# Mutating a minibinder against 6-carboxy-5,6,7,8-tetrahydropterin synthase

The target is 6-carboxy-5,6,7,8-tetrahydropterin synthase.

Target sequence: MYELEKTFHFEAGHVLEYHDGKCRGPHGHSYTLTVKIRSNTLIASGPKMNMVQDFSDISAIVKPMIEKHLDHKWLNDSLNTKTPTTEVIVKWIYDYLEPRLPLLYSICISETASSKVTYTRS

Starting binder sequence: NDNYRVIKEYIAKSGYILLRIRAKKGHKYNKKKDRKILEELAKDEGYELLSLTHTMKDGRHRFFVIITKIQ

The two are predicted to dock like this:
């Protein structure tokens, strides 16, 4: 079993309208997005032979999503929710990427070095 | 202020304004000093600074700032 991992970065703002903790009120984060791909097989021939999937092809799918919907955006608007928690964000990204990356295993989002949320579909 | 340049702007439906600000080449980052200057610049334009995040990109200091109109 091969697992590929690619990390991306974006910054975005949000407000958690019903939150009663430290994150109440408008604030921004620098997010780290980790995309994991899994496969038992390698490409058999051609210019991508012996790869699971070319990392540049993964980036070509993920970066436009980030640019259009996430980077420098207000996540309440982009995700159409009043509570764009890290859990909501990570699932939204997974749901977006799944039909475009058939080998997708998991999505991980981090707001800080000490905490992250991973979403996978069983 | 000529030490900071707005390189991207986004306006949320709620009216919050998101700015991507790049410091000039060779800028010496100081968290408290840079925040205070950016707060004062926003206030001079009639805005309150609500959030500031600092990153490095391509050897340049960048700030992600959220502001709102002072009521």
């Amino acid at each position: 079993m091969y697992e590929l991992e690619k990390t991306f970065h974006f910054e975005a703002g949000h407000v958690l309208e019903y939150h009663d903790g430290k994150c109440r009120g408008p604030h921004g984060h620098s997010y780290t997005l980790t995309v994991k791909i899994r496969s038992n097989t390698l490409i058999a021939s051609g210019p991508k032979m012996n790869m699971v999937q070319d990392f540049s092809d993964i980036s070509a799918i993920v970066k436009p999503m980030i640019e259009k919907h996430l980077d420098h955006k207000w996540l309440n608007d982009s995700l159409n929710t009043k509570t764009p928690t890290t859990e909501v964000i990570v699932k939204w990204i997974y749901d977006y990427l799944e039909p475009r990356l058939p080998l997708l295993y998991s999505i991980c989002i981090s707001e800080t070095a000490s905490s992250k949320v991973t979403y996978t579909r069983s | 202020n000529d030490n900071y340049r707005v390189i991207k702007e986004y306006i949320a439906k709620s009216g919050y304004i998101l700015l991507r600000i790049r410091a000039k080449k060779g800028h010496k980052y100081n968290k408290k000093k840079d925040r205070k200057i950016l707060e004062e610049l926003a206030k001079d334009e009639g805005y309150e600074l609500l959030s500031l995040t600092h990153t490095m990109k391509d050897g340049r200091h960048r700030f992600f700032v959220i502001i709102t109109k002072i009521q």

All structures and binding effects here are inferred by computation, not observed in experiments.

## 1. T53V and K57R

Both sites lie on the binder's third strand. Thr53 only grazes the target's Gly28, His29 and Ser30, and Lys57 makes no lasting contact. The mutant's predicted affinity is higher than the starting design's, making it the current lead.

Val53 settles against Gly28 and His29, Arg57 forms a salt bridge with target Glu11, and binder Thr55 now meets that glutamate too. A more hydrophobic side chain and a longer-reaching cation could both be helping.

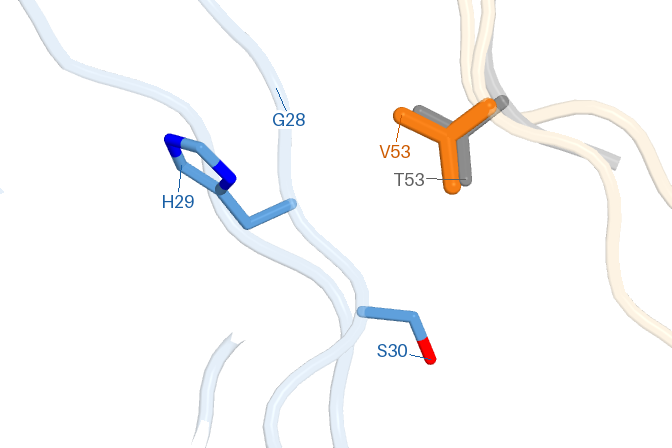
T53V beside target Gly28, His29 and Ser30, with the old side chain gray, the new one orange and target residues blue. Here and below, any dashes link polar atoms that lie close in one sampled model; some don't hold up in repeat predictions, and the text doesn't count them.

## 2. Y16F and L18V

On the second strand, Tyr16 rests against target Pro26 and Trp74. Leu18 touches His72, Lys73 and Trp74, with a backbone hydrogen bond to His72. On this prediction, the pair would weaken binding, so the current lead stays.

Phe16 keeps the tyrosine's partners, but Val18 loses Lys73 and the hydrogen bond, and binder Arg20 loses its bridge to target Glu11. Valine may be too short here, though the missing tyrosine hydroxyl could also matter.

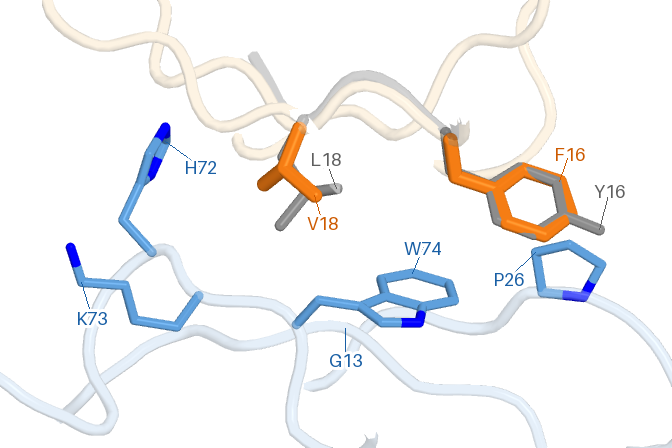
L18V and Y16F near target Pro26, His72, Lys73 and Trp74.

## 3. K8Y, Y16Q, L18D and I66Q

Besides Tyr16 and Leu18, this changes first-strand Lys8, which lies against target His72, and fourth-strand Ile66, which meets Pro26 and His27. In the calculation, the combination appears to compromise binding severely and is dropped.

The mutant cannot be placed reliably on the target. Turning much of the hydrophobic face polar or charged is a plausible cause.

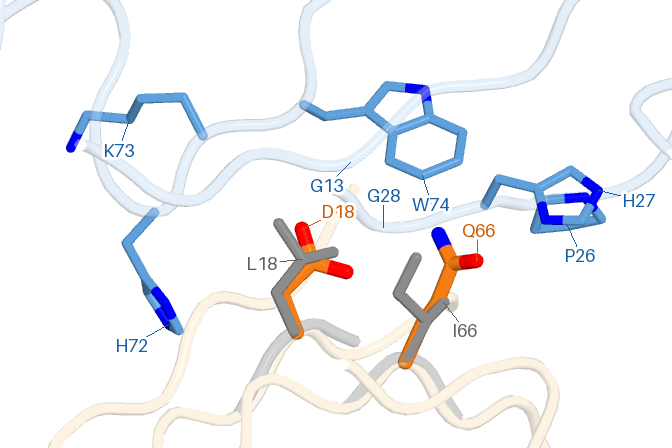
L18D and I66Q, laid onto the earlier design's pose, near target Pro26, His27, His72 and Trp74.

## 4. Y16S and R57D

Tyr16 spans target Pro26 and Trp74, while Arg57 pairs with Glu11. These mutations seem to diminish modelled affinity and are not kept.

Ser16 reaches only Trp74, Asp57 finds no partner, and binder Val53 and Thr55 lose their contacts. Binder Arg62 picks up Glu11, apparently without making up for the lost ring and an acid placed near an acid.

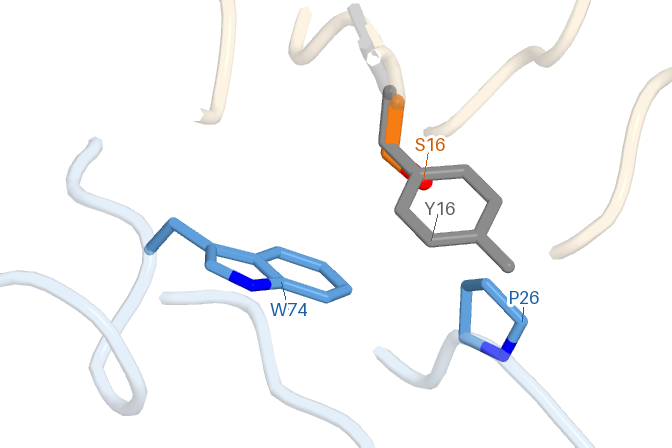
Y16S with target Pro26 and Trp74.

## 5. K8P, R57K, F64E and I66V

Phe64, on the fourth strand, covers target Glu11, Ala12, Gly13, Gly28 and His72. Lys8 also touches His72, Arg57 bridges to Glu11, and Ile66 meets Pro26 and His27. Should this set be adopted, the target is expected to be held more weakly, so the current lead stands.

Pro8 and Glu64 hydrogen-bond to His72, but Lys57 disengages, Val66 shifts to Trp74, and binder Leu18 loses Trp74 and its hydrogen bond. Lysine apparently cannot stand in for arginine, although any of these changes could contribute.

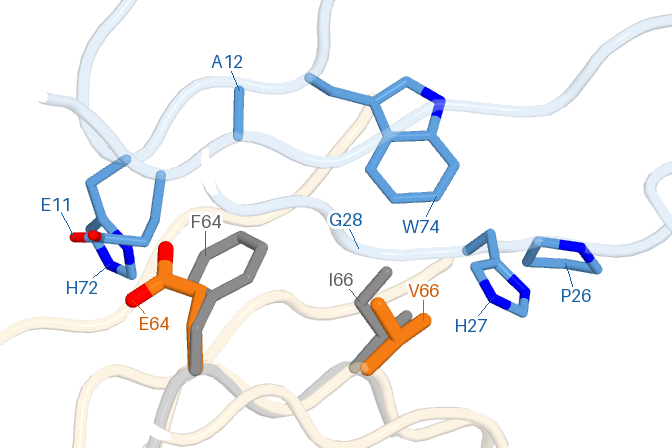
F64E and I66V among target Glu11, Pro26, His27, His72 and Trp74.

## 6. E9P

The binder's Glu9, on the first strand, only brushes target His72. All told, the mutant is predicted to bind more weakly and is set aside.

Pro9 is just as peripheral, but its neighbors shift: Lys8 gains a backbone hydrogen bond to His72, and Tyr10 leaves target Trp74. Proline lacks an amide hydrogen and restricts the backbone, so it probably distorts the strand.

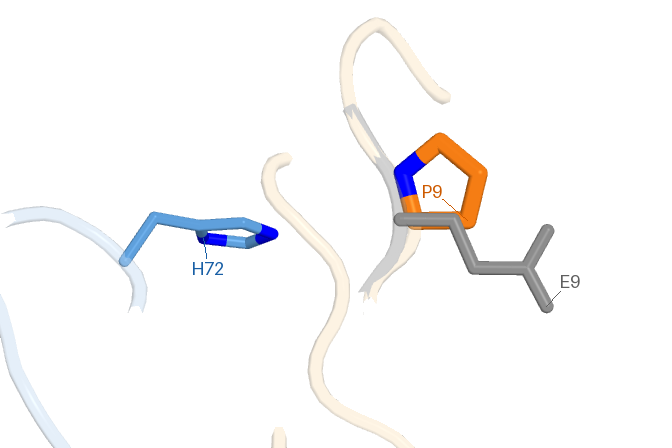
E9P next to target His72.

## 7. Y10F, Y16F, L50I and I66S

Tyr10 lies against target Lys73 and Trp74. Tyr16, third-strand Leu50 and Ile66 all touch Pro26, among other partners. The mutant's computed affinity is far below that of the current lead, which remains.

No dependable binding geometry emerges. Serine at 66 is the most drastic change chemically, but altering several residues around Pro26 together may be what matters.

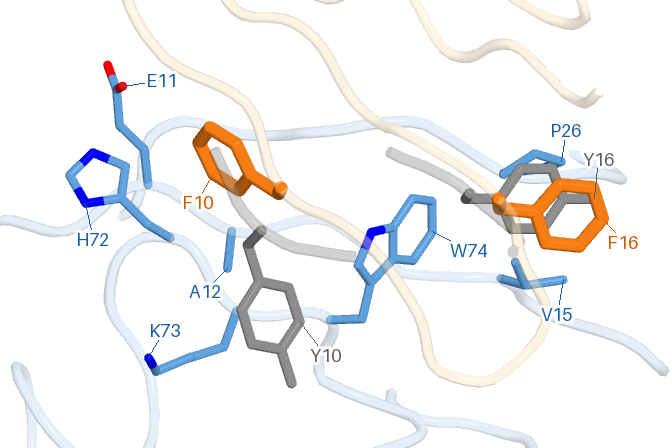
Y10F and Y16F near target Pro26, Lys73 and Trp74.

## 8. S14G and R57Q

Ser14, in a binder loop, skims target Trp74, and Arg57 holds Glu11. On this prediction, the two mutations would loosen binding, and neither is retained.

Gly14 and Gln57 make no persistent contact, and binder Thr55 slips off Glu11. Since the serine offered little contact, the lost salt bridge is the likelier cause, though glycine could also make the loop floppier.

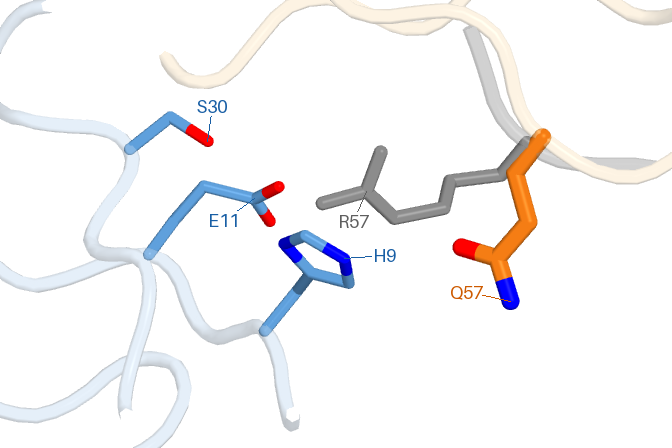
R57Q with target His9, Glu11 and Ser30.

## 9. F64E

Here the only change is to Phe64, the ring covering target Glu11, Ala12, Gly13, Gly28 and His72. In the calculation, F64E appears roughly neutral, and the current lead is unchanged.

Glu64 hydrogen-bonds to His72 while sitting close to the like-charged Glu11. The new bond may offset the repulsion and lost packing. The ring seems dispensable, which suggests that mutant 5 suffered from its other mutations.

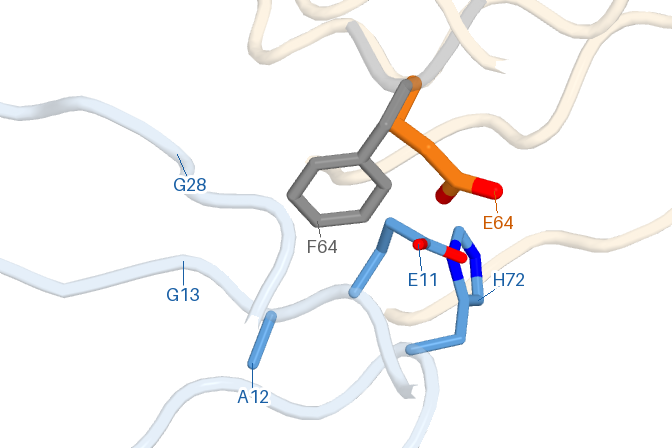
F64E against target Glu11, Ala12, Gly13, Gly28 and His72.

## 10. L50I and V53R

Leu50 touches target Pro26, and Val53 sits over Gly28 and His29. The pair seems to reduce predicted affinity and is discarded.

Both replacements keep those partners, but further along the strand Thr55 and Arg57 let go of target Glu11, which passes to binder Arg62. A bulky cation at 53 may disturb Arg57, although L50I cannot be excluded.

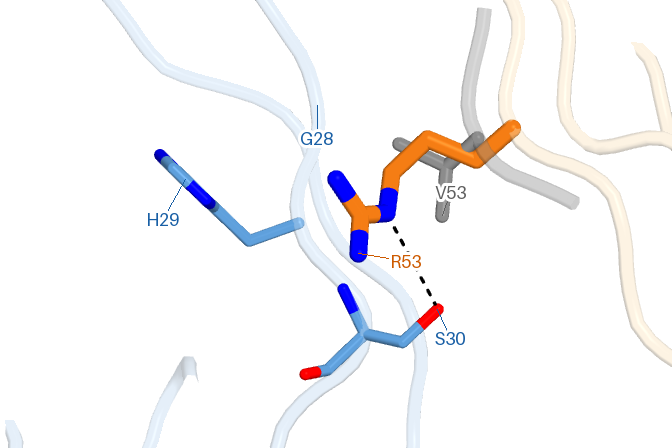
V53R beside target Gly28, His29 and Ser30.

## 11. E9D

This shortens the binder's Glu9, which has only glancing contact with target His72. Should E9D be adopted, the modelled grip on the target would be about the same, so the current lead keeps its glutamate.

Asp9 is equally marginal. Taken with E9P, this suggests that backbone geometry matters more here than side-chain length.

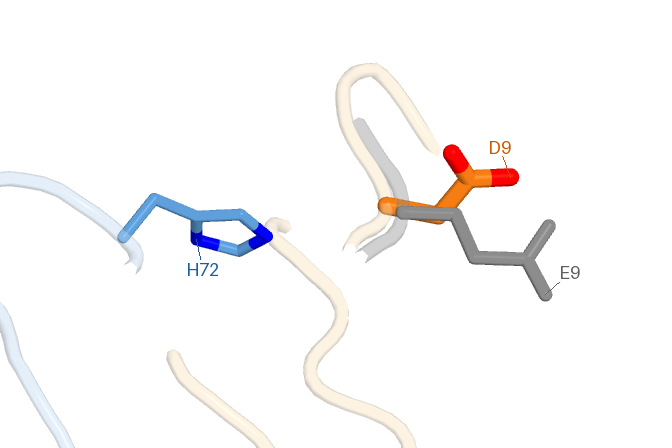
E9D next to target His72.

## 12. L50F, R57H, F64Y and I66Y

Leu50 and Ile66 share target Pro26, Arg57 pairs with Glu11, and Phe64 covers the patch around Ala12 and Gly13. All told, the mutant is expected to bind less strongly and goes no further.

Phe50 adds Trp74. Tyr66 spreads over target Ala12, Gly13, Gly28 and Trp74, hydrogen-bonding to the Ala12 backbone, while Tyr64 retains only Glu11. Neither His57 nor binder Arg20 now bridges to Glu11. The larger rings may be rearranging the interface at the expense of its charge pairs.

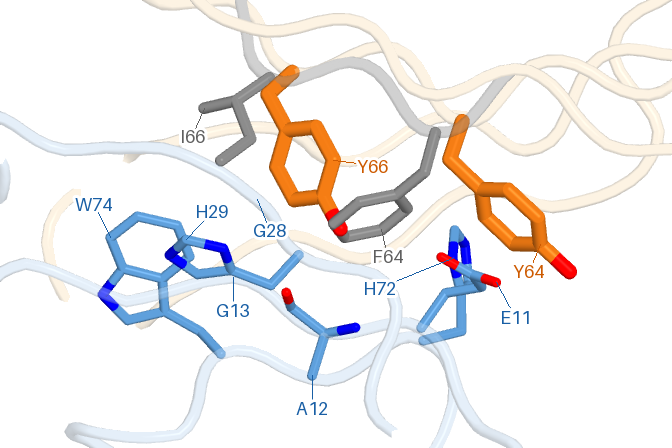
I66Y and F64Y near target Glu11, Ala12, Gly13, Gly28 and Trp74.

## 13. K8M, L50I, S51K and F64Y

Ser51, on the third strand, touches target His27 and hydrogen-bonds to the Gly28 backbone. Lys8 and Phe64 both contact His72, and Leu50 contacts Pro26. Predicted affinity falls far below that of the current lead, which stays.

The mutant has no trustworthy placement. A long lysine may not fit where serine approaches the target backbone, but the mutations cannot be separated.

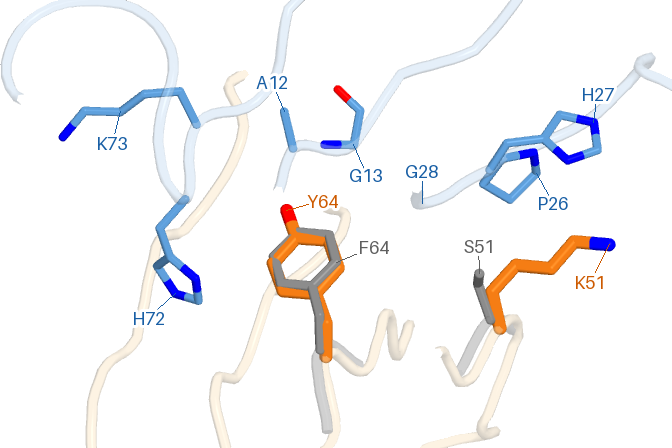
F64Y and S51K near target His27, Gly28 and His72.

## 14. L19I

Leu19, on the second strand, is at the very edge of contact with target His72. On this prediction, L19I would make little difference to binding, and it is not taken up.

Ile19 is just as remote. Strand side chains alternate sides, so it probably points away from the face that Leu18 and Arg20 present.

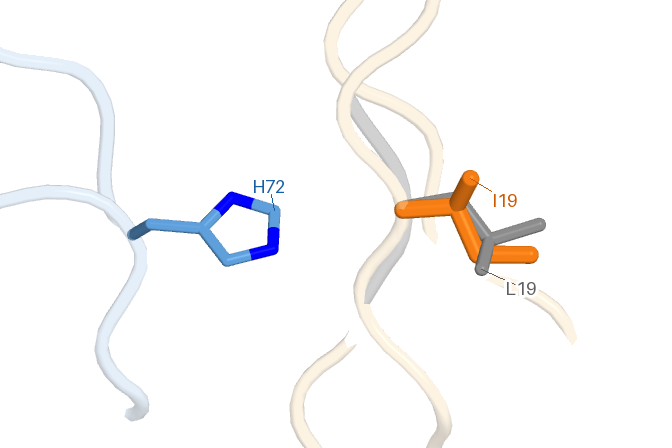
L19I near target His72.

## 15. N3D, Y10N, S51D and F64L

Asn3, in a loop, has no regular target partner. Tyr10 touches target Lys73 and Trp74, Ser51 engages His27 and Gly28, and Phe64 covers the patch between Glu11, Gly28 and His72. In the calculation, this set appears to boost binding, and the mutant becomes the current lead.

Asp3 stays unengaged, Asn10 keeps only Lys73, Asp51 preserves the serine's contacts, and Leu64 holds target Glu11, Ala12 and His72. Binder Lys8 gains a salt bridge to target Glu67, while Leu18 loses its hydrogen bond. Smaller side chains may let the binder seat better, but no single mutation can be credited.

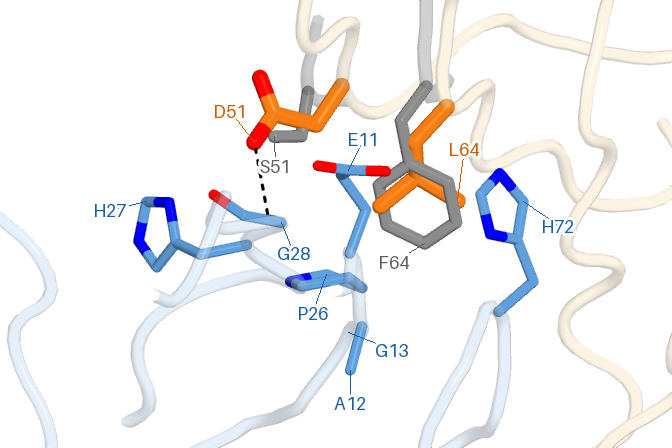
F64L and S51D among target Glu11, Ala12, His27, Gly28 and His72.

## 16. A12V and K13E

The binder's Ala12, on the first strand, touches target Trp74. Lys13, in the following loop, lies against Asp77 with a backbone hydrogen bond to it. The pair seems to lower computed affinity and is left behind.

Val12 still meets Trp74, but binder Leu18 no longer does, and Glu13 leaves Asp77. Charge repulsion at 13 and crowding at 12 are both plausible.

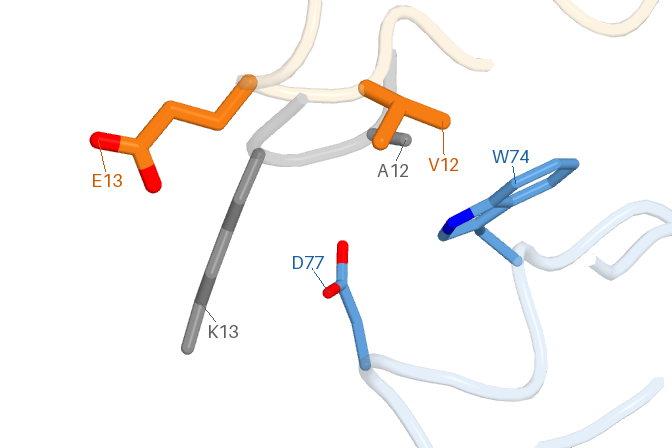
A12V and K13E with target Trp74 and Asp77.

## 17. K8E, N10S, Y16H and L64K

Lys8 now bridges to target Glu67 and Asp71. Asn10 touches Lys73, Tyr16 spans Pro26 and Trp74, and Leu64 meets Glu11, Ala12 and His72. Should these mutations be adopted, the predicted hold on the target would be far weaker, so the current lead stands.

No convincing complex is found. Reversing the charge at 8 opposite target carboxylates is an obvious suspect, though the other changes may add to it.

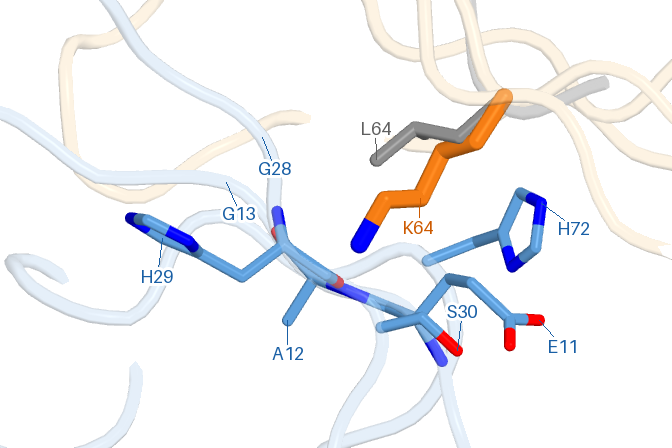
L64K, laid onto the earlier design's pose, near target Glu11, Ala12 and His72.

## 18. L41M

Leu41 sits in the binder's helix and makes no sustained target contact. All told, the mutant is predicted to bind more strongly, and L41M is kept.

Met41 does not engage the target either, so contacts do not explain the gain. An effect on the binder's own packing is conceivable.

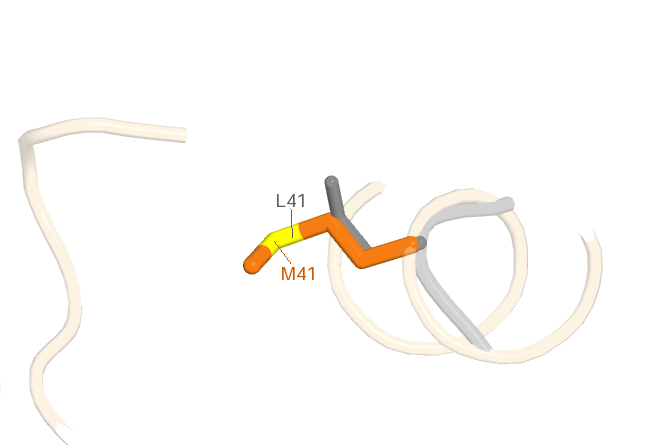
L41M, with no target residue close enough to be drawn.

## What this target wants from a binder

The best design is mutant 18, carrying N3D, Y10N, L41M, S51D, T53V, K57R and F64L. It is predicted to bind far better than the start, with a confidently modelled interface.

Final sequence: NDDYRVIKENIAKSGYILLRIRAKKGHKYNKKKDRKILEEMAKDEGYELLDLVHTMRDGRHRFLVIITKIQ

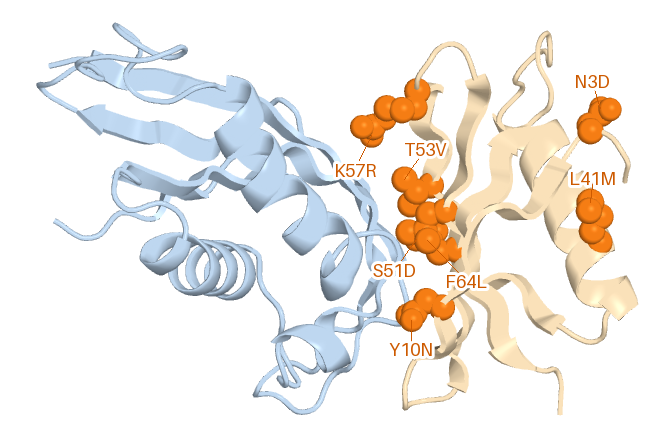
The final complex, with the target pale blue, the binder pale orange and side chains that differ from the start as orange spheres.

The predictions favor a sheet with a hydrophobic center. Binder Ala12, Tyr16 and Leu18 gather around target Trp74, while Tyr16, Leu50, Ile66 and Val53 cover the stretch from Pro26 to His29. Short Asp51 hydrogen-bonds to the target's Gly28 backbone, as serine did. Positions 10 and 64 do not seem to need rings, since asparagine and leucine serve in the final design.

Around that center, they favor cations facing the target's acids: Arg57 at Glu11, Lys8 and Arg20 at Asp71, and Lys13 beside Asp77. Every mutant that replaces Arg57 is predicted to bind more weakly, although each carries other mutations too.

The predictions argue against proline in the first strand and, less directly, against acids at 8, 13 or 57, long cations at 51 or 53, and making the center broadly polar or crowding it with rings.